# Fitting a helical minibinder to the loops of an isomerase

A leucine on a loop of the target, 5-carboxymethyl-2-hydroxymuconate isomerase from Armatimonadota, offers its greasy side chain to the first and second helices of an 89-residue minibinder. All structures here are predicted, and every verdict on binding is computed from their interfaces rather than measured.

Target sequence: MPHLQIECCPKFNLGPLTDALVTEFCKIETVEPASVKAYYRYSEWFVGGEGAPNGFVHLTICVLSGRSPEILKSMSDRLYEVGIQHLAGQVLEPISWTVEVREMDRDTYRKGVVS

Starting binder: SEEEEVREARRRARRKARAIMRRAIRLYREERREHGRRAAEEYLELLMEQAEILFRNYFRKKFRRSPRAFREGLEEALRVSRRMVRRVR

That leucine is target Leu92, which meets binder Ile20, Arg23 and Leu54. Beside it, target Glu93 forms a salt bridge with binder Lys16. The binder's second helix also crosses target Pro10 and reaches the loop running from Trp45 to Asn54. Each mutant is compared with the parent, the best design so far.

## Glu52Ala + Ile53Val

The Glu52Ala + Ile53Val mutant is predicted to bind better and becomes the parent. Valine, one carbon smaller than isoleucine, still rests on target Pro10, while position 52 has no lasting contact in either form. Further along helix 2, binder Arg56 now lies against target Trp45 and hydrogen-bonds to the Glu44 backbone. Removing Glu52 may free this arginine to reach across, but the changes cannot be separated.

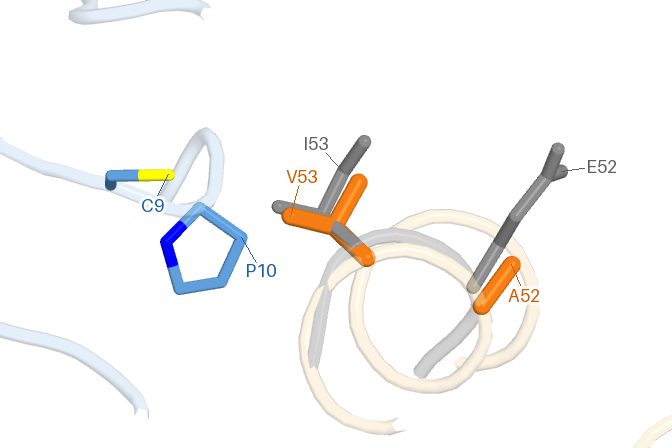
Glu52Ala + Ile53Val near target Cys9 and Pro10, with old side chains in gray, new ones in orange and target residues in blue. In every panel, a dashed line is a polar contact in that particular model; the text goes by what most predictions agree on, which may be fewer bonds.

## Asn57Asp

Predicted binding is far weaker with Asn57Asp, so the parent stays. Binder Asn57, on helix 2, touches target Phe46 and Asn54 and hydrogen-bonds to the latter's backbone. The mutant has no reliable placement on the target. Aspartate has nearly the same shape, but it is charged and its side chain cannot donate a hydrogen bond, which probably makes it a poor partner for this backbone.

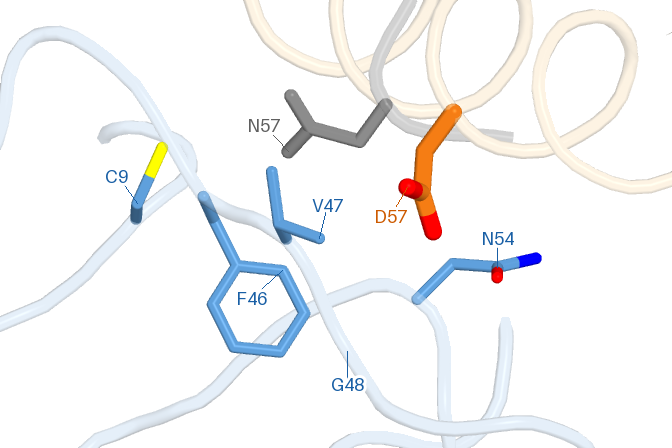
Asn57Asp beside target Phe46, Val47, Gly48 and Asn54.

## Phe55Met

Phe55Met is predicted to boost binding and is carried forward. A flexible side chain replaces a rigid ring on helix 2, yet neither makes steady contact with the target. The contacts do not explain the gain.

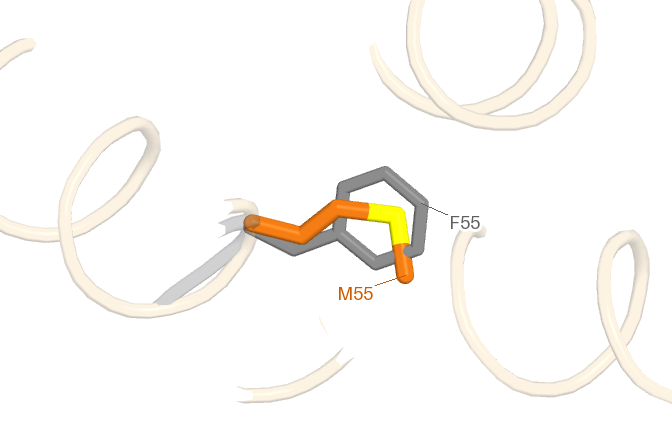
Phe55Met, with no target residue near enough to draw.

## Leu54Trp + Lys61Leu

Leu54Trp + Lys61Leu is predicted to bind far worse and is dropped. In the parent, binder Leu54 nestles among target Pro10, Asn54 and Leu92, while binder Lys61 hydrogen-bonds to the backbone of target Gly49 and Ala52. No trustworthy arrangement emerges for the mutant. Tryptophan may be too bulky for its space, and a leucine side chain cannot replace lysine's hydrogen bonds. Either could account for the loss.

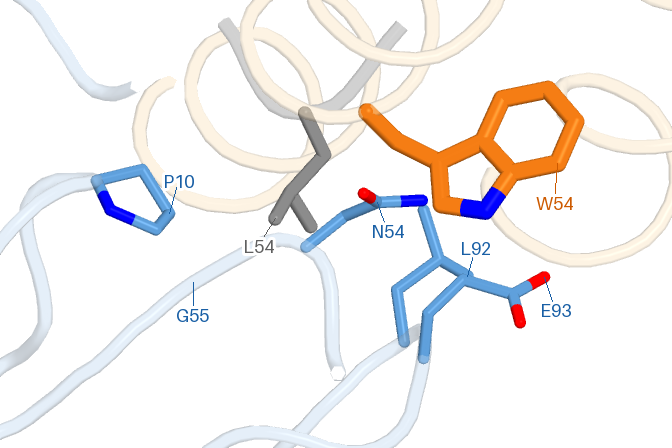
Leu54Trp among target Pro10, Asn54, Leu92 and Glu93.

## Glu30Lys + Leu46Gln + Met48Phe + Val85Ala

With Glu30Lys + Leu46Gln + Met48Phe + Val85Ala, the design is predicted to bind more tightly, and all four changes are kept. Binder Leu46 leans on target Asn13, whereas Gln46 only grazes it. The other positions, spread over all three helices, have no regular target partner before or after. A polar residue may suit this edge of the interface, though the contacts offer no clear cause.

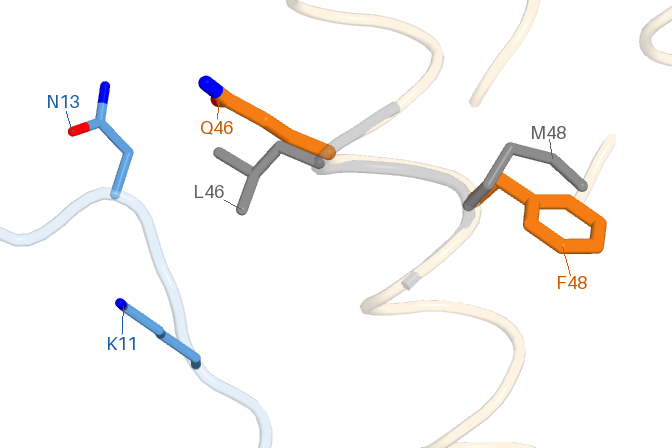
Leu46Gln + Met48Phe with target Lys11 and Asn13.

## Arg23Glu + Leu54Ile + Lys61Arg

Arg23Glu + Leu54Ile + Lys61Arg is predicted to diminish binding, leaving the parent in place. Binder Glu23 still touches target Leu92 but lacks arginine's hydrogen bonds to the Gly89 and Val91 backbone. Binder Ile54 loses target Asn54, and binder Leu47 parts from Leu92. At position 61, arginine keeps the bond to target Ala52 but trades Gly49 for Asn54. Isoleucine's earlier branching may disturb the packing, although no change is isolated.

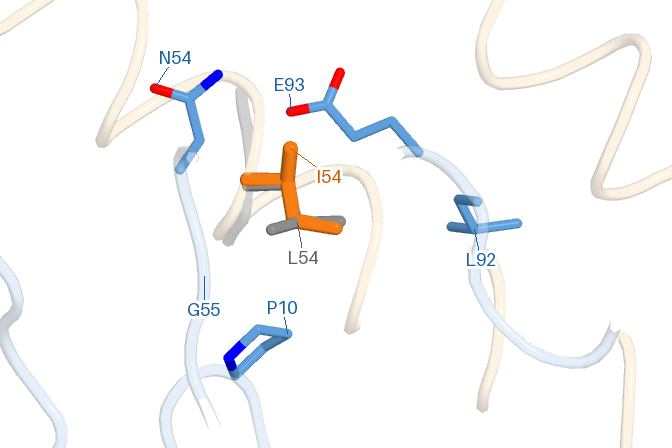
Leu54Ile amid target Pro10, Asn54, Leu92 and Glu93.

## Met21Val + Asn57Gln

The Met21Val + Asn57Gln mutant is predicted to bind more weakly and is set aside. Binder position 21, on helix 1, engages the target in neither form. Gln57 keeps the backbone bond to target Asn54 and adds one to Phe46, but both it and binder Tyr58 stop packing against Asn54. The longer amide may shift the local fit. An extra hydrogen bond does not guarantee a better prediction.

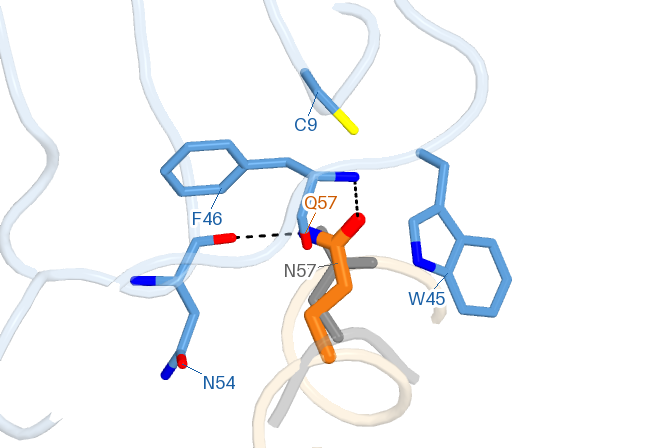
Asn57Gln near target Trp45, Phe46 and Asn54.

## Arg7Ala + Glu31Tyr

Predicted binding is essentially unchanged by Arg7Ala + Glu31Tyr, and the parent is retained. Both changes remove a charge from helix 1, at positions where neither old nor new residues hold on to the target, which fits the neutral result.

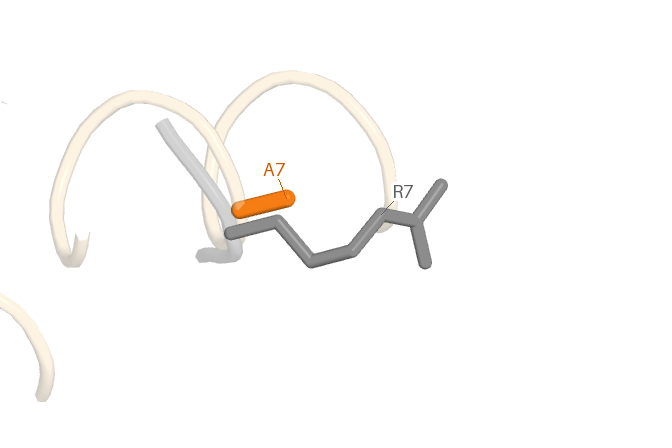
Arg7Ala, with no target residue within drawing range.

## Gln50Tyr

Gln50Tyr is predicted to bind worse and is not kept. Binder Gln50, on helix 2, lies along target Pro10, Lys11 and Phe12. Tyrosine gives up Lys11 and reaches target Leu92, which also gains contact with binder Ala24. However, binder Leu47 and Leu54 both lose Leu92. The ring seems to win its contact by displacing side chains that already fit.

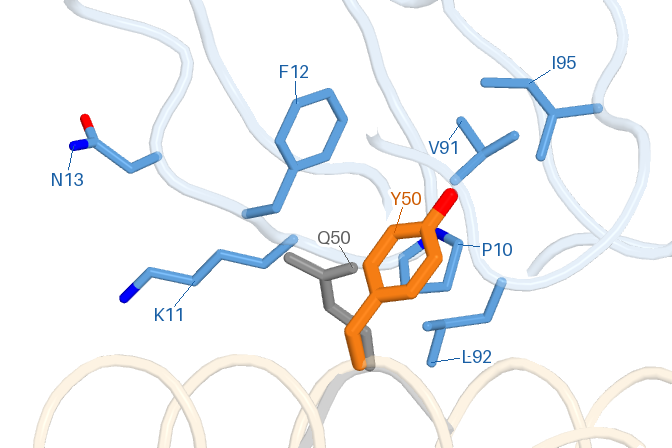
Gln50Tyr with target Pro10, Lys11, Phe12 and Leu92.

## Arg23Ala + Arg26Glu + Phe70Ala

Predicted binding is stronger for Arg23Ala + Arg26Glu + Phe70Ala, which becomes the parent. Binder Ala23 keeps contact with target Leu92 while giving up arginine's bonds to the Gly89 and Val91 backbone. Positions 26 and 70 have no persistent target contact before or after. Those bonds are therefore dispensable here, and a small nonpolar group may be enough beside Leu92, though the gain belongs to the three changes together.

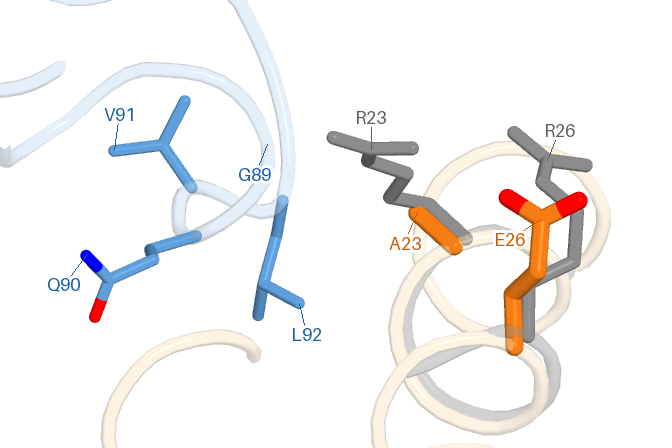
Arg23Ala + Arg26Glu beside the target loop from Gly89 to Leu92.

## Lys16Asn + Ala24Phe + Val53Met + Tyr58Asn

Lys16Asn + Ala24Phe + Val53Met + Tyr58Asn is predicted to bind much more weakly and is discarded. In the parent, Lys16 pairs with target Glu93, Ala24 brushes Leu92, Val53 sits on Pro10 and Tyr58 lies against Asn54. The mutant cannot be placed with confidence, so its contacts are unknown. Crowding at positions 24 and 53, or loss of the charge and ring at 16 and 58, could be responsible.

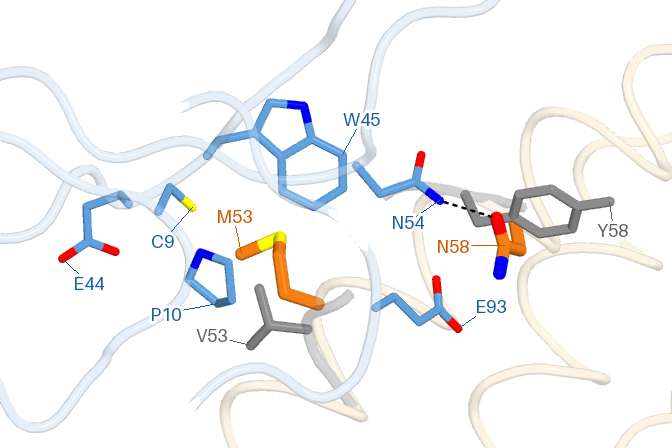
Val53Met + Tyr58Asn near target Pro10, Trp45, Asn54 and Glu93.

## Lys16Tyr + Arg60Ser

Lys16Tyr + Arg60Ser is predicted to bind about as well as the parent, which stays. Binder Tyr16 replaces the salt bridge with packing on target Glu93 and hydrogen bonds to Glu93 and Asn54. Binder Ser60 still touches target Trp45 but lacks arginine's bond to the Phe46 backbone, while binder Asn57 gains contact with Phe46. Gains and losses may cancel, and the salt bridge appears replaceable.

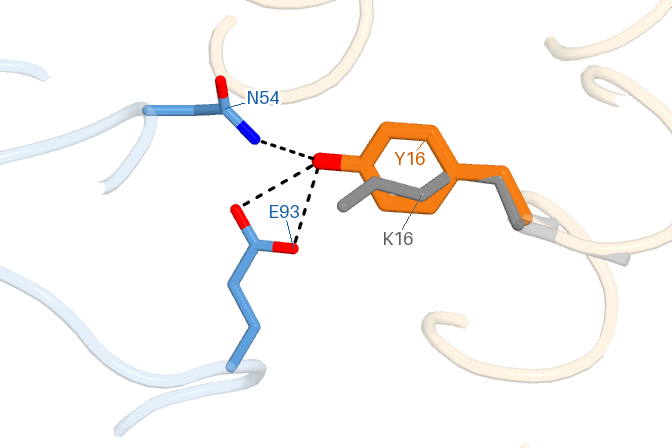
Lys16Tyr with target Asn54 and Glu93.

## Ala23Val + Leu54Ala + Arg56Asp + Arg60Tyr

Ala23Val + Leu54Ala + Arg56Asp + Arg60Tyr is predicted to diminish binding sharply and is dropped. Binder Val23 still meets target Leu92, but Ala54 loses Pro10 and Leu92 and scarcely reaches Asn54 and Glu93. Binder Asp56 and Tyr60 stay on target Trp45, adding a hydrogen bond to it and contact with Val47, respectively, but the arginines' backbone bonds disappear.

Binder Asn57 and Lys61 also lose their backbone bonds to target Asn54 and Gly49, despite picking up other contacts. A hollow at binder position 54 and poorer backbone bonding are both plausible causes.

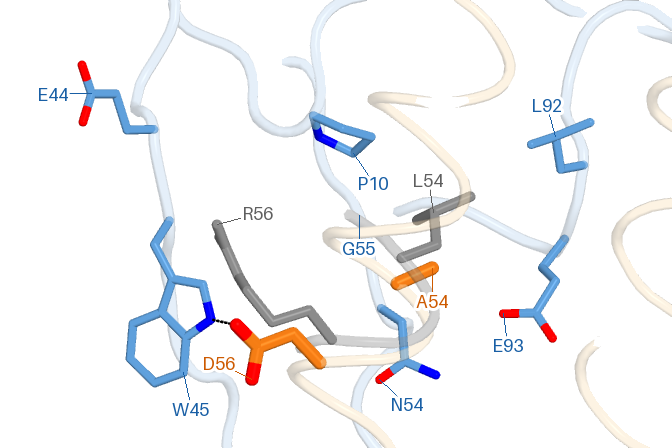
Leu54Ala + Arg56Asp with target Pro10, Glu44, Trp45, Asn54 and Leu92.

## Leu47Glu

With Leu47Glu, predicted binding is weaker, and the parent keeps its leucine. Binder Leu47, on helix 2, presses against target Leu92, which glutamate hardly reaches. A carboxylate prefers water to a hydrocarbon neighbor, so lost nonpolar packing is the likely cost.

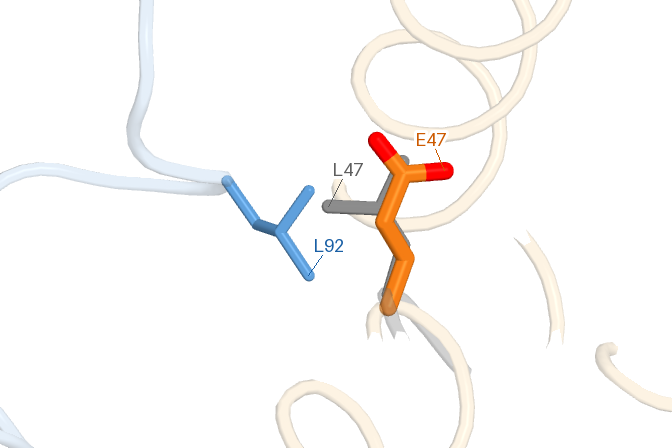
Leu47Glu next to target Leu92.

## Lys16Arg + Gln50Ser + Arg56Leu + Arg60Asn

Lys16Arg + Gln50Ser + Arg56Leu + Arg60Asn is predicted to bind far worse and goes no further. Binder Arg16 preserves the salt bridge to target Glu93. Ser50 keeps target Pro10 and bonds to the Lys11 backbone but loses Phe12. Leu56 stays on target Trp45 without bonding to Glu44, and Asn60 lets go of the target.

New links from binder Asn57 to target Phe46, and from binder Arg64 to target Glu50, evidently do not compensate. Both mutants that replace Arg56 and Arg60 together fare badly, suggesting that the pair matters, though each carries other changes.

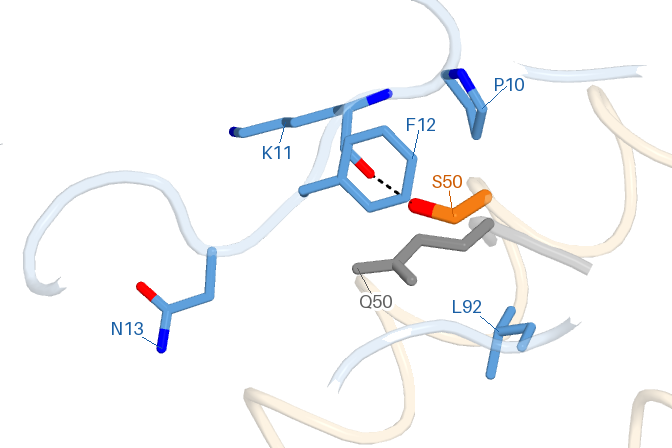
Gln50Ser near target Pro10, Lys11 and Phe12.

## Ala23Arg + Gln46Leu + Met55Phe

Ala23Arg + Gln46Leu + Met55Phe, which restores three starting residues, is predicted to bind more weakly and is not adopted. Binder Arg23 keeps target Leu92 and regains the backbone bond to Val91, and binder Ile20 picks up target Glu93. Positions 46 and 55 lack steady contacts in either design. The contacts do not explain the loss, but undoing Phe55Met, favorable on its own earlier, may contribute.

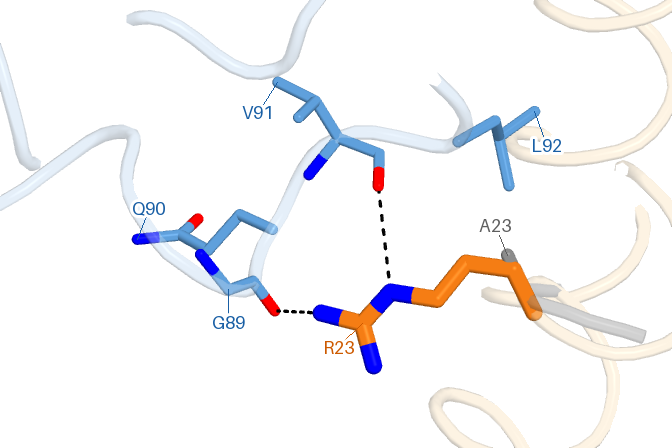
Ala23Arg beside target Gly89, Gln90, Val91 and Leu92.

## Ile20Val + Ala23Asp + Ala24Gly + Leu27Met

Predicted binding is much weaker with Ile20Val + Ala23Asp + Ala24Gly + Leu27Met, so the parent stands. On helix 1, Val20 and Met27 retain contact with target Leu92 and Gln90, respectively. Asp23 only skims Leu92, where alanine packs, and position 24 remains marginal. Binder Leu54 loses Leu92, while Gln50 gains packing and a backbone bond there. A charge beside this leucine may be costly, and glycine may loosen the helix.

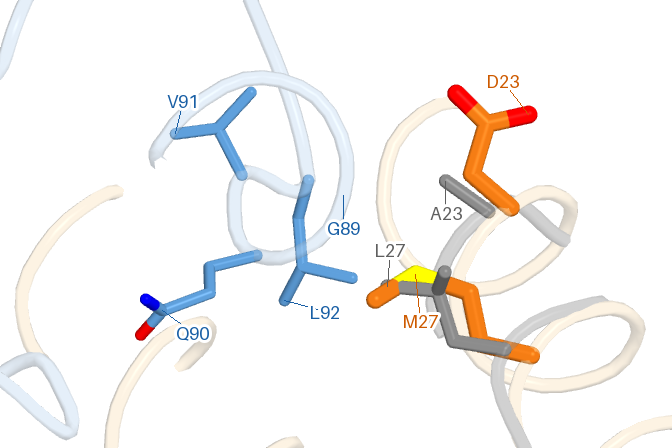
Ala23Asp + Leu27Met along target Gly89, Gln90, Val91 and Leu92.

## The resulting design

The best design overall is the parent established by Arg23Ala + Arg26Glu + Phe70Ala, which also carries Glu30Lys + Leu46Gln + Met48Phe + Glu52Ala + Ile53Val + Phe55Met + Val85Ala. It is predicted to bind far better than the start, and its interface is modelled with confidence.

Final binder: SEEEEVREARRRARRKARAIMRAAIELYRKERREHGRRAAEEYLEQLFEQAAVLMRNYFRKKFRRSPRAAREGLEEALRVSRRMARRVR

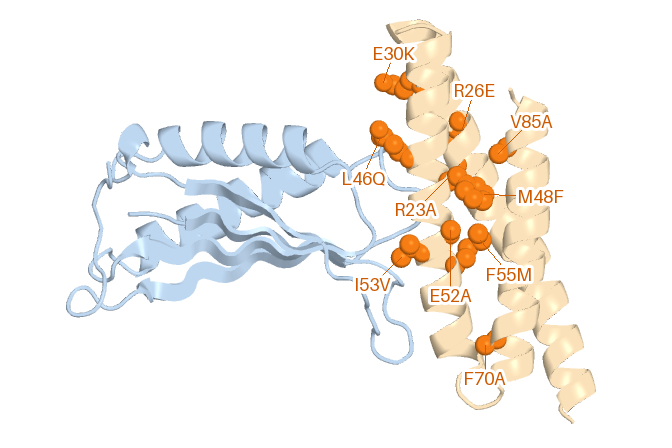
The whole final complex, with the target in pale blue, the binder in pale orange and side chains that differ from the start as orange spheres.

## What this target wants from a binder

The predictions favor a nonpolar cradle for target Leu92, built from binder Ile20, Ala23, Leu47 and Leu54, with Leu27 alongside on target Gln90. Target Pro10 is covered by moderately sized binder side chains: Gln50, Val53 and again Leu54.

Along the target loop from Glu44 to Asn54, they favor side chains that donate hydrogen bonds to the backbone. The clearest case is binder Asn57, supported by Lys61 and by Arg56 and Arg60, which also lie on target Trp45. Binder Tyr58 adds packing on target Asn54. Opposite target Glu93, lysine serves at position 16, and tyrosine appears tolerable.

The single changes argue against acids at binder positions 47 and 57 and a bulky ring at 50. With less certainty, the combined changes argue against an acid at 23, replacing Leu54, or removing Arg56 and Arg60 together. Methionine is favored at 55 despite having no steady target contact. Above all, the predictions favor preserving the fit around target Leu92 and Asn54 over adding contacts at its expense.